# Shaping a nanobody against a DUF6878 protein

The target is a DUF6878 domain-containing protein from Rhodobacterales, possibly just one domain of it, and the binder is a 113-residue nanobody. Every structure and binding effect here comes from a model, and none is an experimental finding.

Target sequence: MDLSDINTRMEQMARERKEQLKAVRTTMLGVLREAGVTQIEASYDGYGDSGNVNDVIIKPKGSKLNAEQDKRLKDFLWDVPYSLHPGFEINEGGYGEVIWDVLEDKIDVSHVARFVDTDHYDHEDV

Starting nanobody: EVQLVESGGGVVQPGGSLRLSCVASRIEDGLSMMAWYRQTPGNQRDWLATISSFGLTFYADSVKGRFTVSRDNAKNTVYLQMNSLRPEDTALYYCRDPRNGYWGQGTLVTVSS

The two are predicted to dock like this:
């Protein structure tokens, strides 16, 4: 009974999160199209419990967003891969690229998760 | 730079509840994304929950259904409501913006009988 109720609540929260992200996307898309943006490319990196969105490229060149729009765009560009890999900044982390085809409203994410592997060496009678 | 102060830690029995607070000062652009982490001695930090600047919430599997993150932008505060606490939740708890935030001193939560 309690586990079933918890699972139902978690599924509802997940649907609400998806709808919230979609609403943010729709608003941002309108801003980008009004500014004449056709494509956005961004890289991101999370390592050592920290991360950021870097190298944001807005096409065509000369397309301009004001400072508030730039901030909200960067926030959104982080939230997209974060929604796919929540908490990815911790420990060895991950990195990737977000490509948003604004004309067709298509977002592609390429994400790379890092991990640690080890090699073993024995040295005798050194 | 933004300063974050965690509070609300303490000693609680198994099955108990605590509410942690993370208060930000010197915010010029409002709260951004905020995340909660915890650490025990000798172990790596664990991520627990995140609330984005848009209000989206994310949870690690280990705390789903027991912990809830929320924010009050007017108070520049993020909360972590912790319910059904277990001894393995004993740790030092931190809040932080995963994008270039500073680590604070944390707030200690001890779950023991």
């Amino acid at each position: 009974m309690d586990l079933s109720d918890i699972n139902t609540r978690m599924e509802q929260m997940a649907r609400e999160r998806k709808e919230q992200l979609k609403a943010v996307r729709t608003t941002m898309l309108g801003v980008l199209r009004e500014a004449g943006v056709t494509q956005i490319e961004a890289s991101y990196d999370g390592y050592g419990d920290s991360g950021n969105v870097n190298d944001v490229i807005i096409k065509p060149k000369g397309s301009k967003l004001n400072a508030e729009q730039d901030k909200r765009l960067k926030d959104f560009l982080w939230d997209v891969p974060y929604s796919l890999h929540p908490g990815f900044e911790i420990n060895e982390g991950g990195y990737g690229e977000v490509i948003w085809d604004v004309l067709e409203d298509k977002i592609d994410v390429s994400h790379v998760a890092r991990f640690v592997d080890t090699d073993h060496y024995d040295h005798e009678d050194v | 730079e933004v300063q974050l102060v965690e509070s609300g830690g303490g000693v609680v029995q198994p099955g108990g509840s605590l509410r942690l607070s993370c208060v930000a000062s010197r915010i010029e652009d409002g709260l951004s994304m905020m995340a909660w982490y915890r650490q025990t001695p000798g172990n790596q930090r664990d991520w627990l929950a995140t609330i984005s600047s848009f209000g989206l919430t994310f949870y690690a599997d280990s705390v789903k259904g027991r912990f809830t993150v929320s924010r009050d932008n007017a108070k520049n505060t993020v909360y972590l409501q912790m319910n059904s606490l277990r001894p393995e939740d004993t740790a030092l708890y931190y809040c932080r913006d995963p994008r270039n935030g500073y680590w604070g001193q944390g707030t200690l939560v001890t779950v023991s009988s």

Numbering runs sequentially along each chain rather than following an antibody scheme.

In the starting design, CDR2 lies across the target's helices. Binder F54, L56 and F58 supply bulky side chains, while T50, S52 and S53 hydrogen-bond to target Y82, D79 and D75, respectively. M33 in CDR1 rests against target W78. CDR3 reaches the target's D49 to G51 stretch, and framework residues Y37 and W47 meet the loop running from target P86 to I90.

Each variant is built on, and compared with, the best design so far, called the working design.

## CDR2 against the helices

Problem: Would F54L be a step backward for this binder?

Solution: Yes, predicted binding worsens. The binder's F54 ring lies among target V24, R72, D75 and F76. Leucine keeps only V24 of these, and its backbone hydrogen-bonds to target Q20. The smaller side chain seems to cover this patch less well here, so F54 stays.

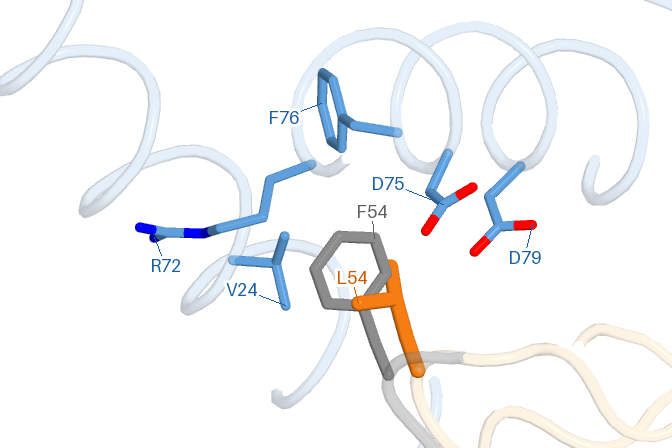
F54L beside target V24, R72, D75 and F76, with the old side chain gray, the new one orange and target residues blue. The close-ups each come from a single predicted structure, whose polar contacts are dashed; the description keeps to bonds found in a majority of the models.

Problem: Does F58Y favour or disfavour binding to the target?

Solution: It favours binding in the model. Tyrosine keeps the ring's contacts with target R17, Y82, S83 and P86. Nearby, binder F54 now touches target D79, and the backbone of binder T57 hydrogen-bonds to target R17. The added hydroxyl may suit these partly polar surroundings, though it shows no bond of its own here. Y58 joins the working design.

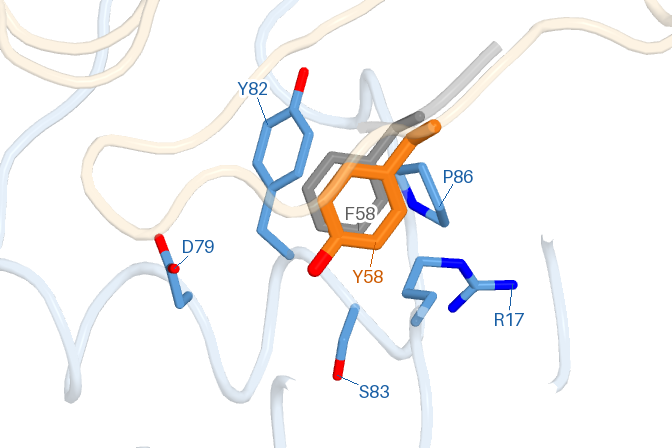
F58Y among target R17, D79, Y82, S83 and P86.

Problem: Frankly, is S52K bad news for binding?

Solution: Yes, predicted binding suffers badly. Binder S52 hydrogen-bonds to target D79, so a positive charge might look attractive, yet with lysine the model cannot place the binder reliably. A long side chain probably lacks room where serine fits. S52 stays.

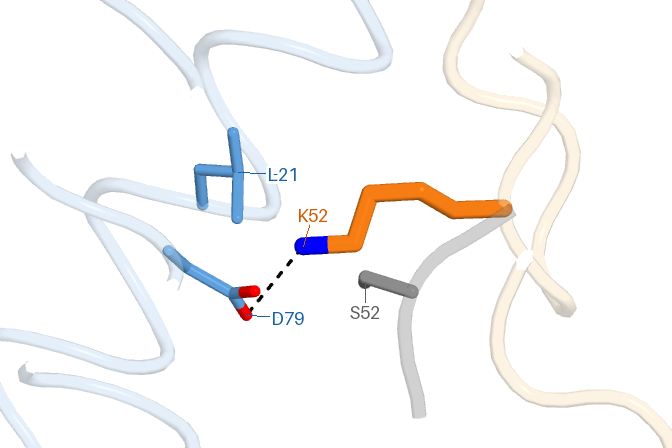
S52K near target L21 and D79.

Problem: F54Y with G101R: keep or toss?

Solution: Toss; binding is expected to worsen. Binder Y54 keeps target V24 and hydrogen-bonds to the backbone of R72, but gives up D75, F76 and D79. In CDR3, R101 only grazes target S50, where glycine had no steady contact. Binder S52, S53 and T57 also lose their hydrogen bonds, suggesting that CDR2 is unsettled, though neither mutation can be singled out.

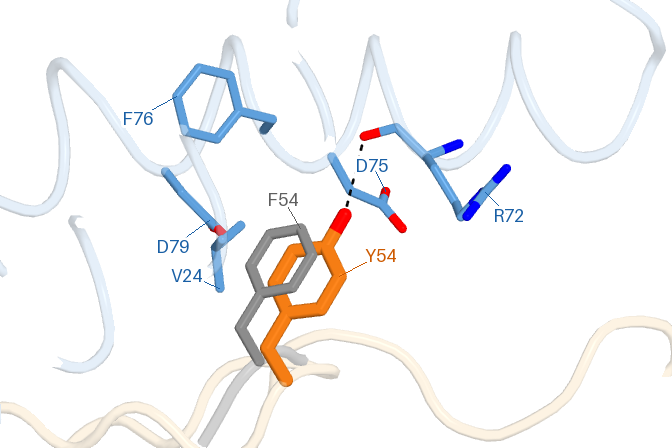
F54Y beside target V24, R72, D75, F76 and D79.

Problem: Does S53T weaken binding?

Solution: No, predicted binding looks about the same. Binder S53 hydrogen-bonds to target D75, whereas threonine simply leans against it. The new contact may offset the lost bond, or that bond may matter little. The working design keeps serine.

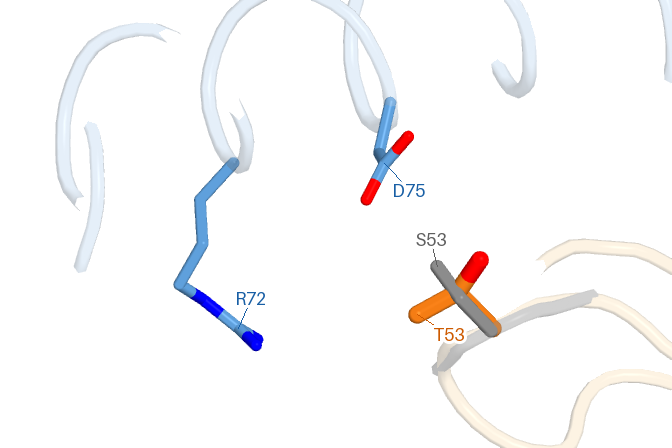
S53T near target R72 and D75.

## CDR1 and the neighbouring loops

Problem: Would M33R set this binder back?

Solution: No, the model sees a step forward. Binder M33 touches target W78 and Y82. Arginine keeps W78 and adds a hydrogen bond to the backbone of target G51, plausibly because it pairs a long stem with a polar tip. The framework adjusts too: binder Y37 moves from target E89 and I90 to D49, and W47 picks up I90. R33 is carried forward.

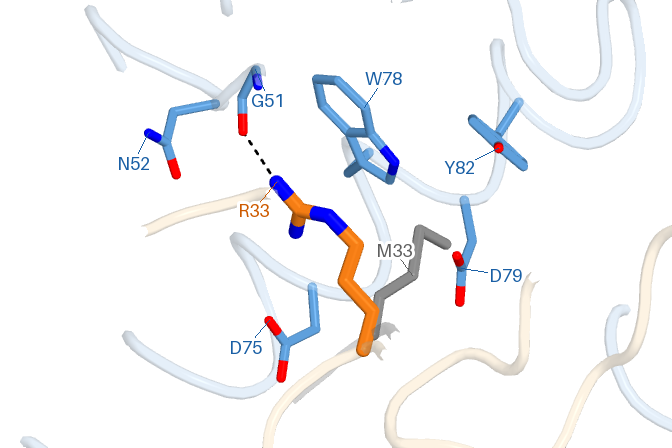
M33R with target G51, N52, W78 and Y82.

Problem: With R33 and Y58 in place, does F54L favour or disfavour binding?

Solution: It strongly disfavours predicted binding. Leucine now touches the same target residues as phenylalanine: V24, R72, D75 and F76. Binder S53 loses its hydrogen bond to target D75, while Y58 gains one to D79. That exchange hardly explains so large a drop. F54 stays.

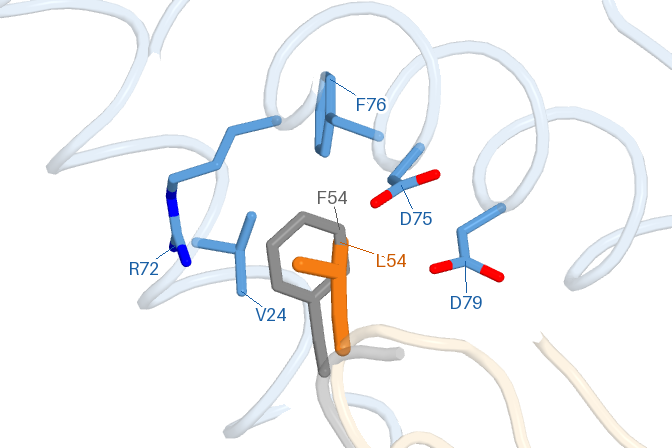
F54L among target V24, R72, D75, F76 and D79.

Problem: Is S52G with G101S bad news for binding?

Solution: Yes, very bad news by prediction. Glycine at binder position 52 has no hydroxyl to offer target D79, and the bond disappears. Binder S101 makes no steady contact, where glycine brushed target S50. The lost bond is a plausible cost, but this pair cannot show how the blame divides. Both mutations are dropped.

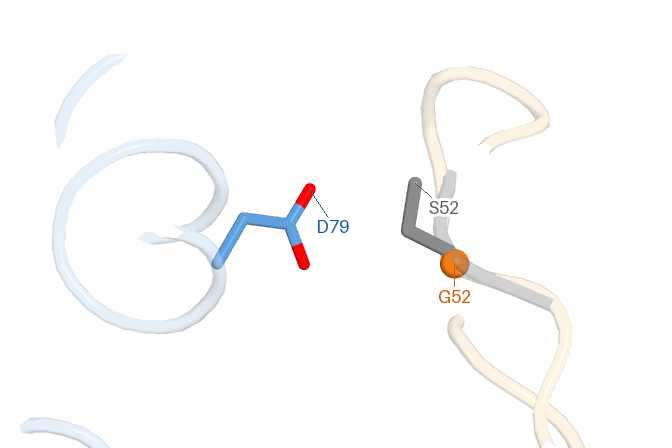
S52G opposite target D79.

Problem: G101S on its own: keep or toss?

Solution: Toss; modelled binding falls sharply. Serine, like glycine, only skims target S50, so the contacts do not explain the fall. Perhaps CDR3 needs a backbone shape that glycine adopts more easily. Since G101S is so costly alone, the previous variant says little about S52G.

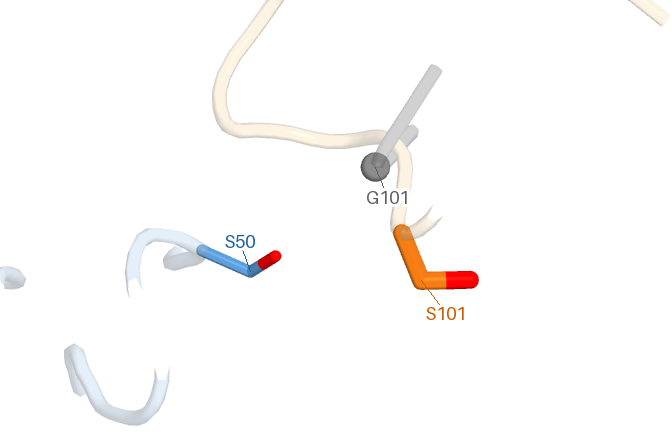
G101S near target S50.

Problem: Does S52N with Y59H weaken binding?

Solution: Yes, the prediction is much weaker. Binder N52 still hydrogen-bonds to target D79 and also presses against it, while H59 touches target M13 as tyrosine did. With the partners preserved, there is no clear cause. Crowding at position 52 is possible, but the histidine could also be responsible. Neither is kept.

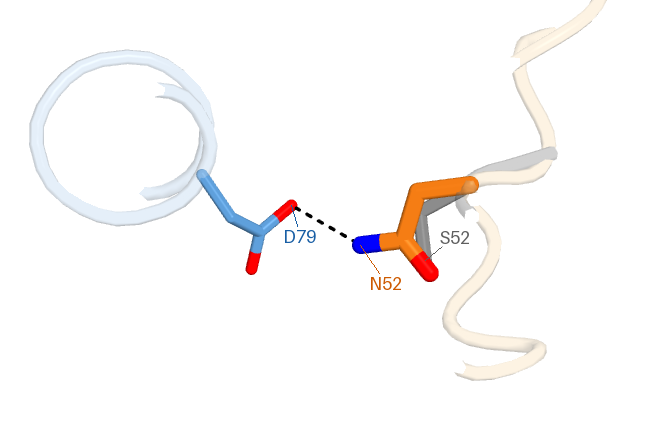
S52N opposite target D79.

Problem: Would R33K be a step backward?

Solution: Yes, binding is expected to worsen. Binder K33 keeps target W78 and forms a salt bridge with D79, but loses the hydrogen bond to the G51 backbone. Binder Y37 shifts back to target E89 and I90. Positive charge alone seems insufficient, and arginine's reach and broad tip may be what counts. R33 stays.

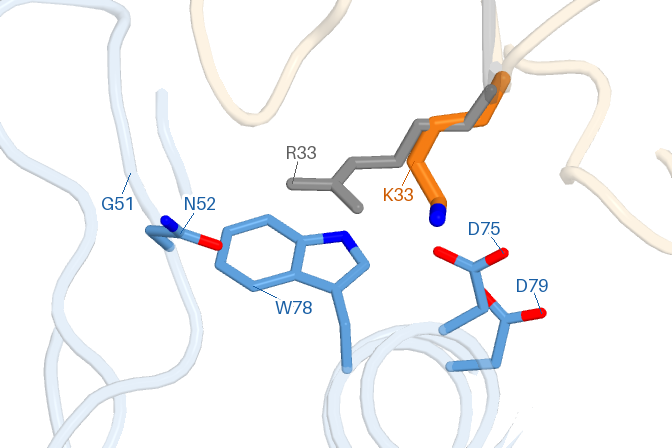
R33K with target G51, W78 and D79.

## CDR2 from its base to its turn

Problem: Does T50S favour or disfavour binding?

Solution: It disfavours binding in the model. Both threonine and serine at binder position 50 touch and hydrogen-bond to target Y82, so the contacts give no clear reason. Threonine's methyl group may fill space or help aim the hydroxyl. T50 stays.

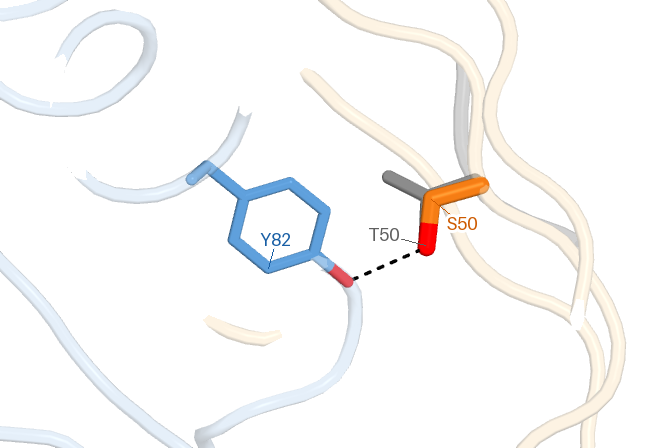
T50S beside target Y82.

Problem: Honestly, is F54L with T57P bad news?

Solution: No, good news: predicted binding rises. Binder L54 touches target R72, D75 and F76 but leaves V24. P57 rests against target R17, replacing threonine's backbone hydrogen bond. Binder Y58 bonds to target D79, T68 reaches M13, and S53 trades its bond to D75 for simple contact.

F54L alone does badly on this same working design, so proline makes the difference, perhaps by stiffening CDR2 in a shape that suits leucine. Proline is untested without leucine, and both are carried forward.

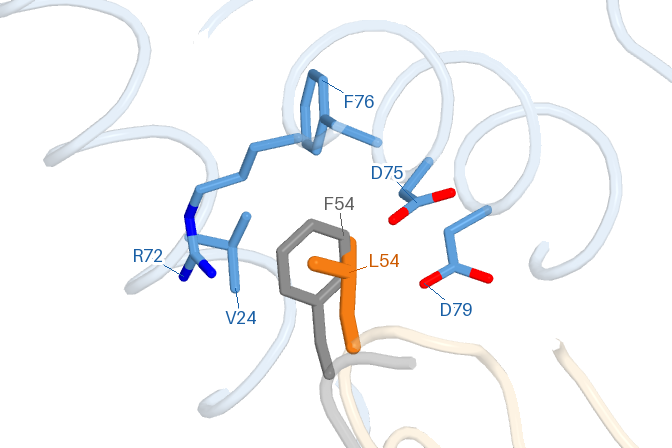
F54L with target V24, R72, D75, F76 and D79.

Problem: Y58Q: keep or toss?

Solution: Toss; predicted binding is far worse. Binder Y58 spans target R17, Y82, S83 and P86 and hydrogen-bonds to D79. With glutamine, the model finds no trustworthy arrangement of the complex. A polar tip apparently cannot replace the broad face of a ring.

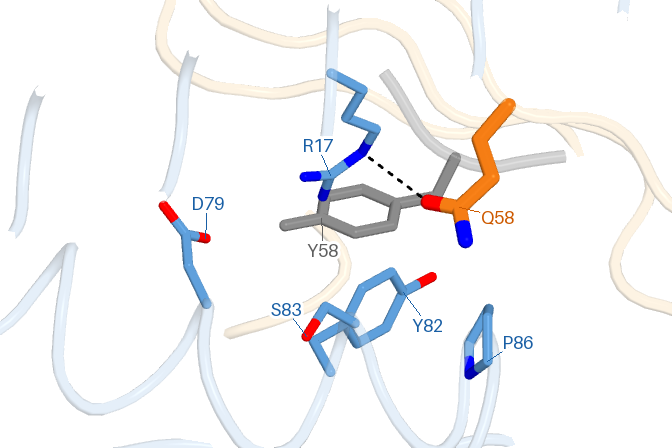
Y58Q among target R17, D79, Y82, S83 and P86.

## CDR2 and CDR3 across the interface

Problem: Does S53D with P98I weaken binding?

Solution: No, it strengthens predicted binding. Binder I98 keeps proline's backbone hydrogen bond to target G51, loses the one to S50, and settles its side chain against S50, W78 and E89. Binder R33 also gains a bond to target N52, and L54 reaches V24. D53 sits against target D75, putting like charges close together.

The added hydrophobic contact at position 98 is the more intuitive benefit, but neither mutation is tested alone. Both enter the working design.

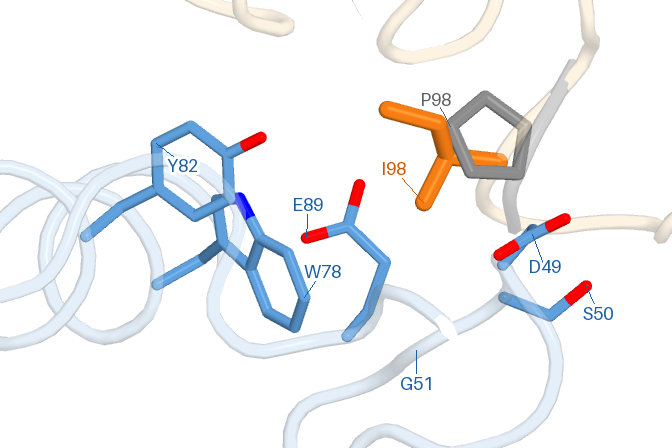
P98I with target S50, G51, W78 and E89.

Problem: Would L56E be a step backward?

Solution: Yes, a large one by prediction. Binder L56 nestles among target R17, Q20, L21 and D79, and with glutamate no reliable binding arrangement emerges. Although R17 offers an opposite charge, placing a carboxylate beside L21 and acidic D79 probably costs more than it gains. L56 stays.

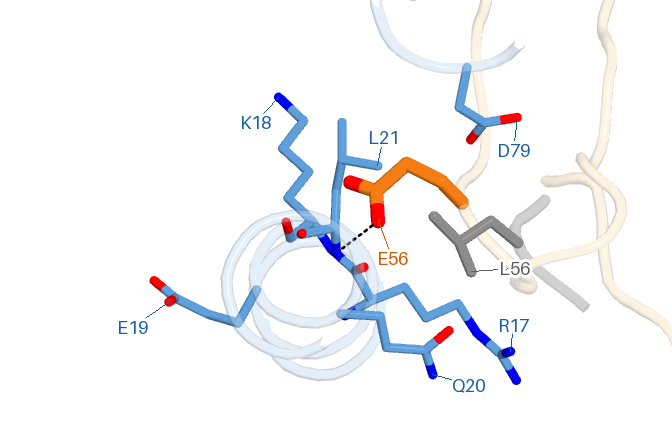
L56E near target R17, Q20, L21 and D79.

Problem: Does S52F with Y59F favour or disfavour binding?

Solution: It strongly disfavours modelled binding. Binder F52 touches target D79 and Y82 but cannot supply serine's hydrogen bond, while F59 makes fuller contact with target M13. Binder R33 gains salt bridges to target D75 and D79 and loses its bond to N52. Bulk at position 52 may disturb its neighbours, although the pair leaves the cause open. Both are dropped.

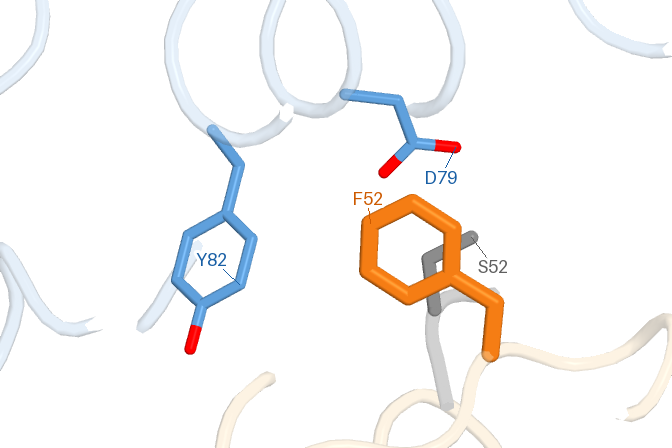
S52F beside target D79 and Y82.

Problem: Is Y58W with R96H bad news for binding?

Solution: Yes, binding is predicted to suffer. Binder W58 covers the same target residues as tyrosine but makes no hydrogen bond to D79. The shorter H96 keeps its hold on target D49 while losing arginine's bonds to the G48 backbone and to S50. Either loss could matter, and the working design is unchanged.

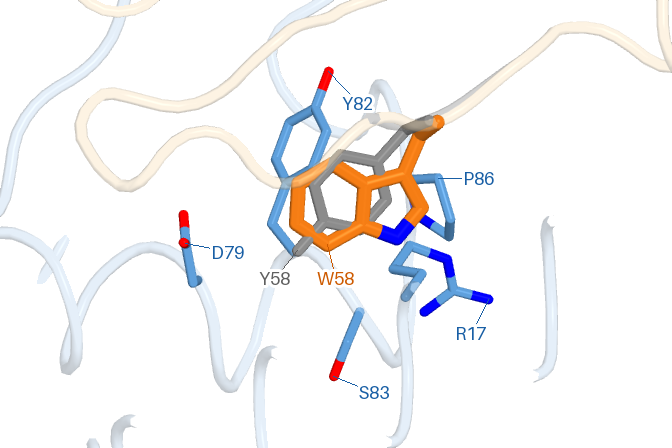
Y58W among target R17, D79, Y82, S83 and P86.

Problem: L54E with I98P: keep or toss?

Solution: Toss; expected binding drops steeply. Binder E54 keeps target V24 but loses D75 and F76, perhaps repelled by the nearby acids. P98 keeps target G51 and E89 but gives up S50 and W78. Binder R33 also exchanges its bonds to target G51 and N52 for a salt bridge with D79. Both sites lose hydrophobic contact, so neither mutation can be blamed alone.

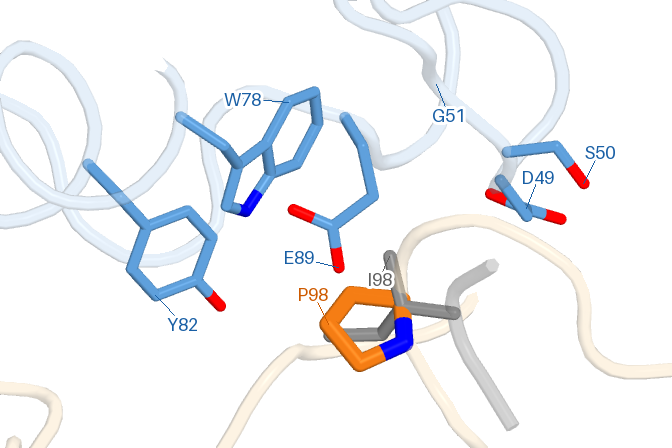
I98P with target S50, G51, W78 and E89.

## The whole interface

The best design carries M33R, S53D, F54L, T57P, F58Y and P98I. Its predicted binding is far better than that of the start, and the model is confident in its interface.

Final nanobody: EVQLVESGGGVVQPGGSLRLSCVASRIEDGLSRMAWYRQTPGNQRDWLATISDLGLPYYADSVKGRFTVSRDNAKNTVYLQMNSLRPEDTALYYCRDIRNGYWGQGTLVTVSS

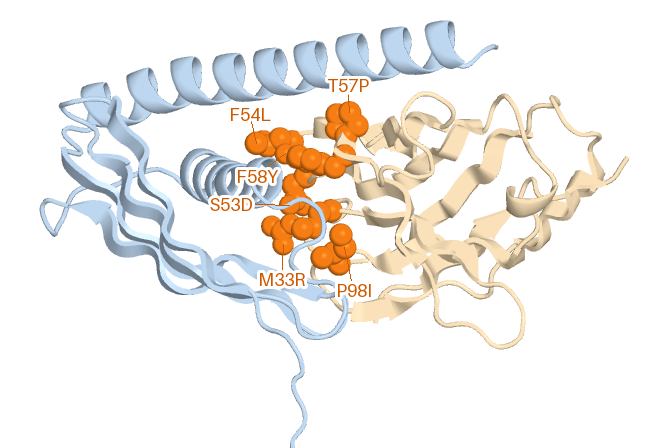
The final complex, with the target pale blue, the binder pale orange and side chains that differ from the start as orange spheres.

Along the target's helices, the predictions favour an aromatic ring at binder position 58, with tyrosine the best tried, and hydrophobic side chains at 54 and 56. Leucine at 54 is favoured only alongside proline at 57; otherwise phenylalanine does better. Small hydroxyl-bearing residues suit the positions facing target Y82 and D79, namely T50 and S52. Position 53 seems more tolerant.

Around the target's G48 to N52 stretch and W78, the predictions favour arginine at binder position 33, which reaches the target backbone, and glycine at 101. The best design also has R96 for hydrogen bonds and I98 for hydrophobic contact, though their contributions are not isolated.

The predictions argue against bulk at position 52, loss of the ring at 58, and acids at 56 and possibly 54. They also warn against choosing by charge alone: lysine at 33 gains a salt bridge and still does worse, while D53 beside target D75 is tolerated. What this target appears to want is a closely fitting CDR2, supported by hydrogen bonds to its backbone from CDR1 and CDR3.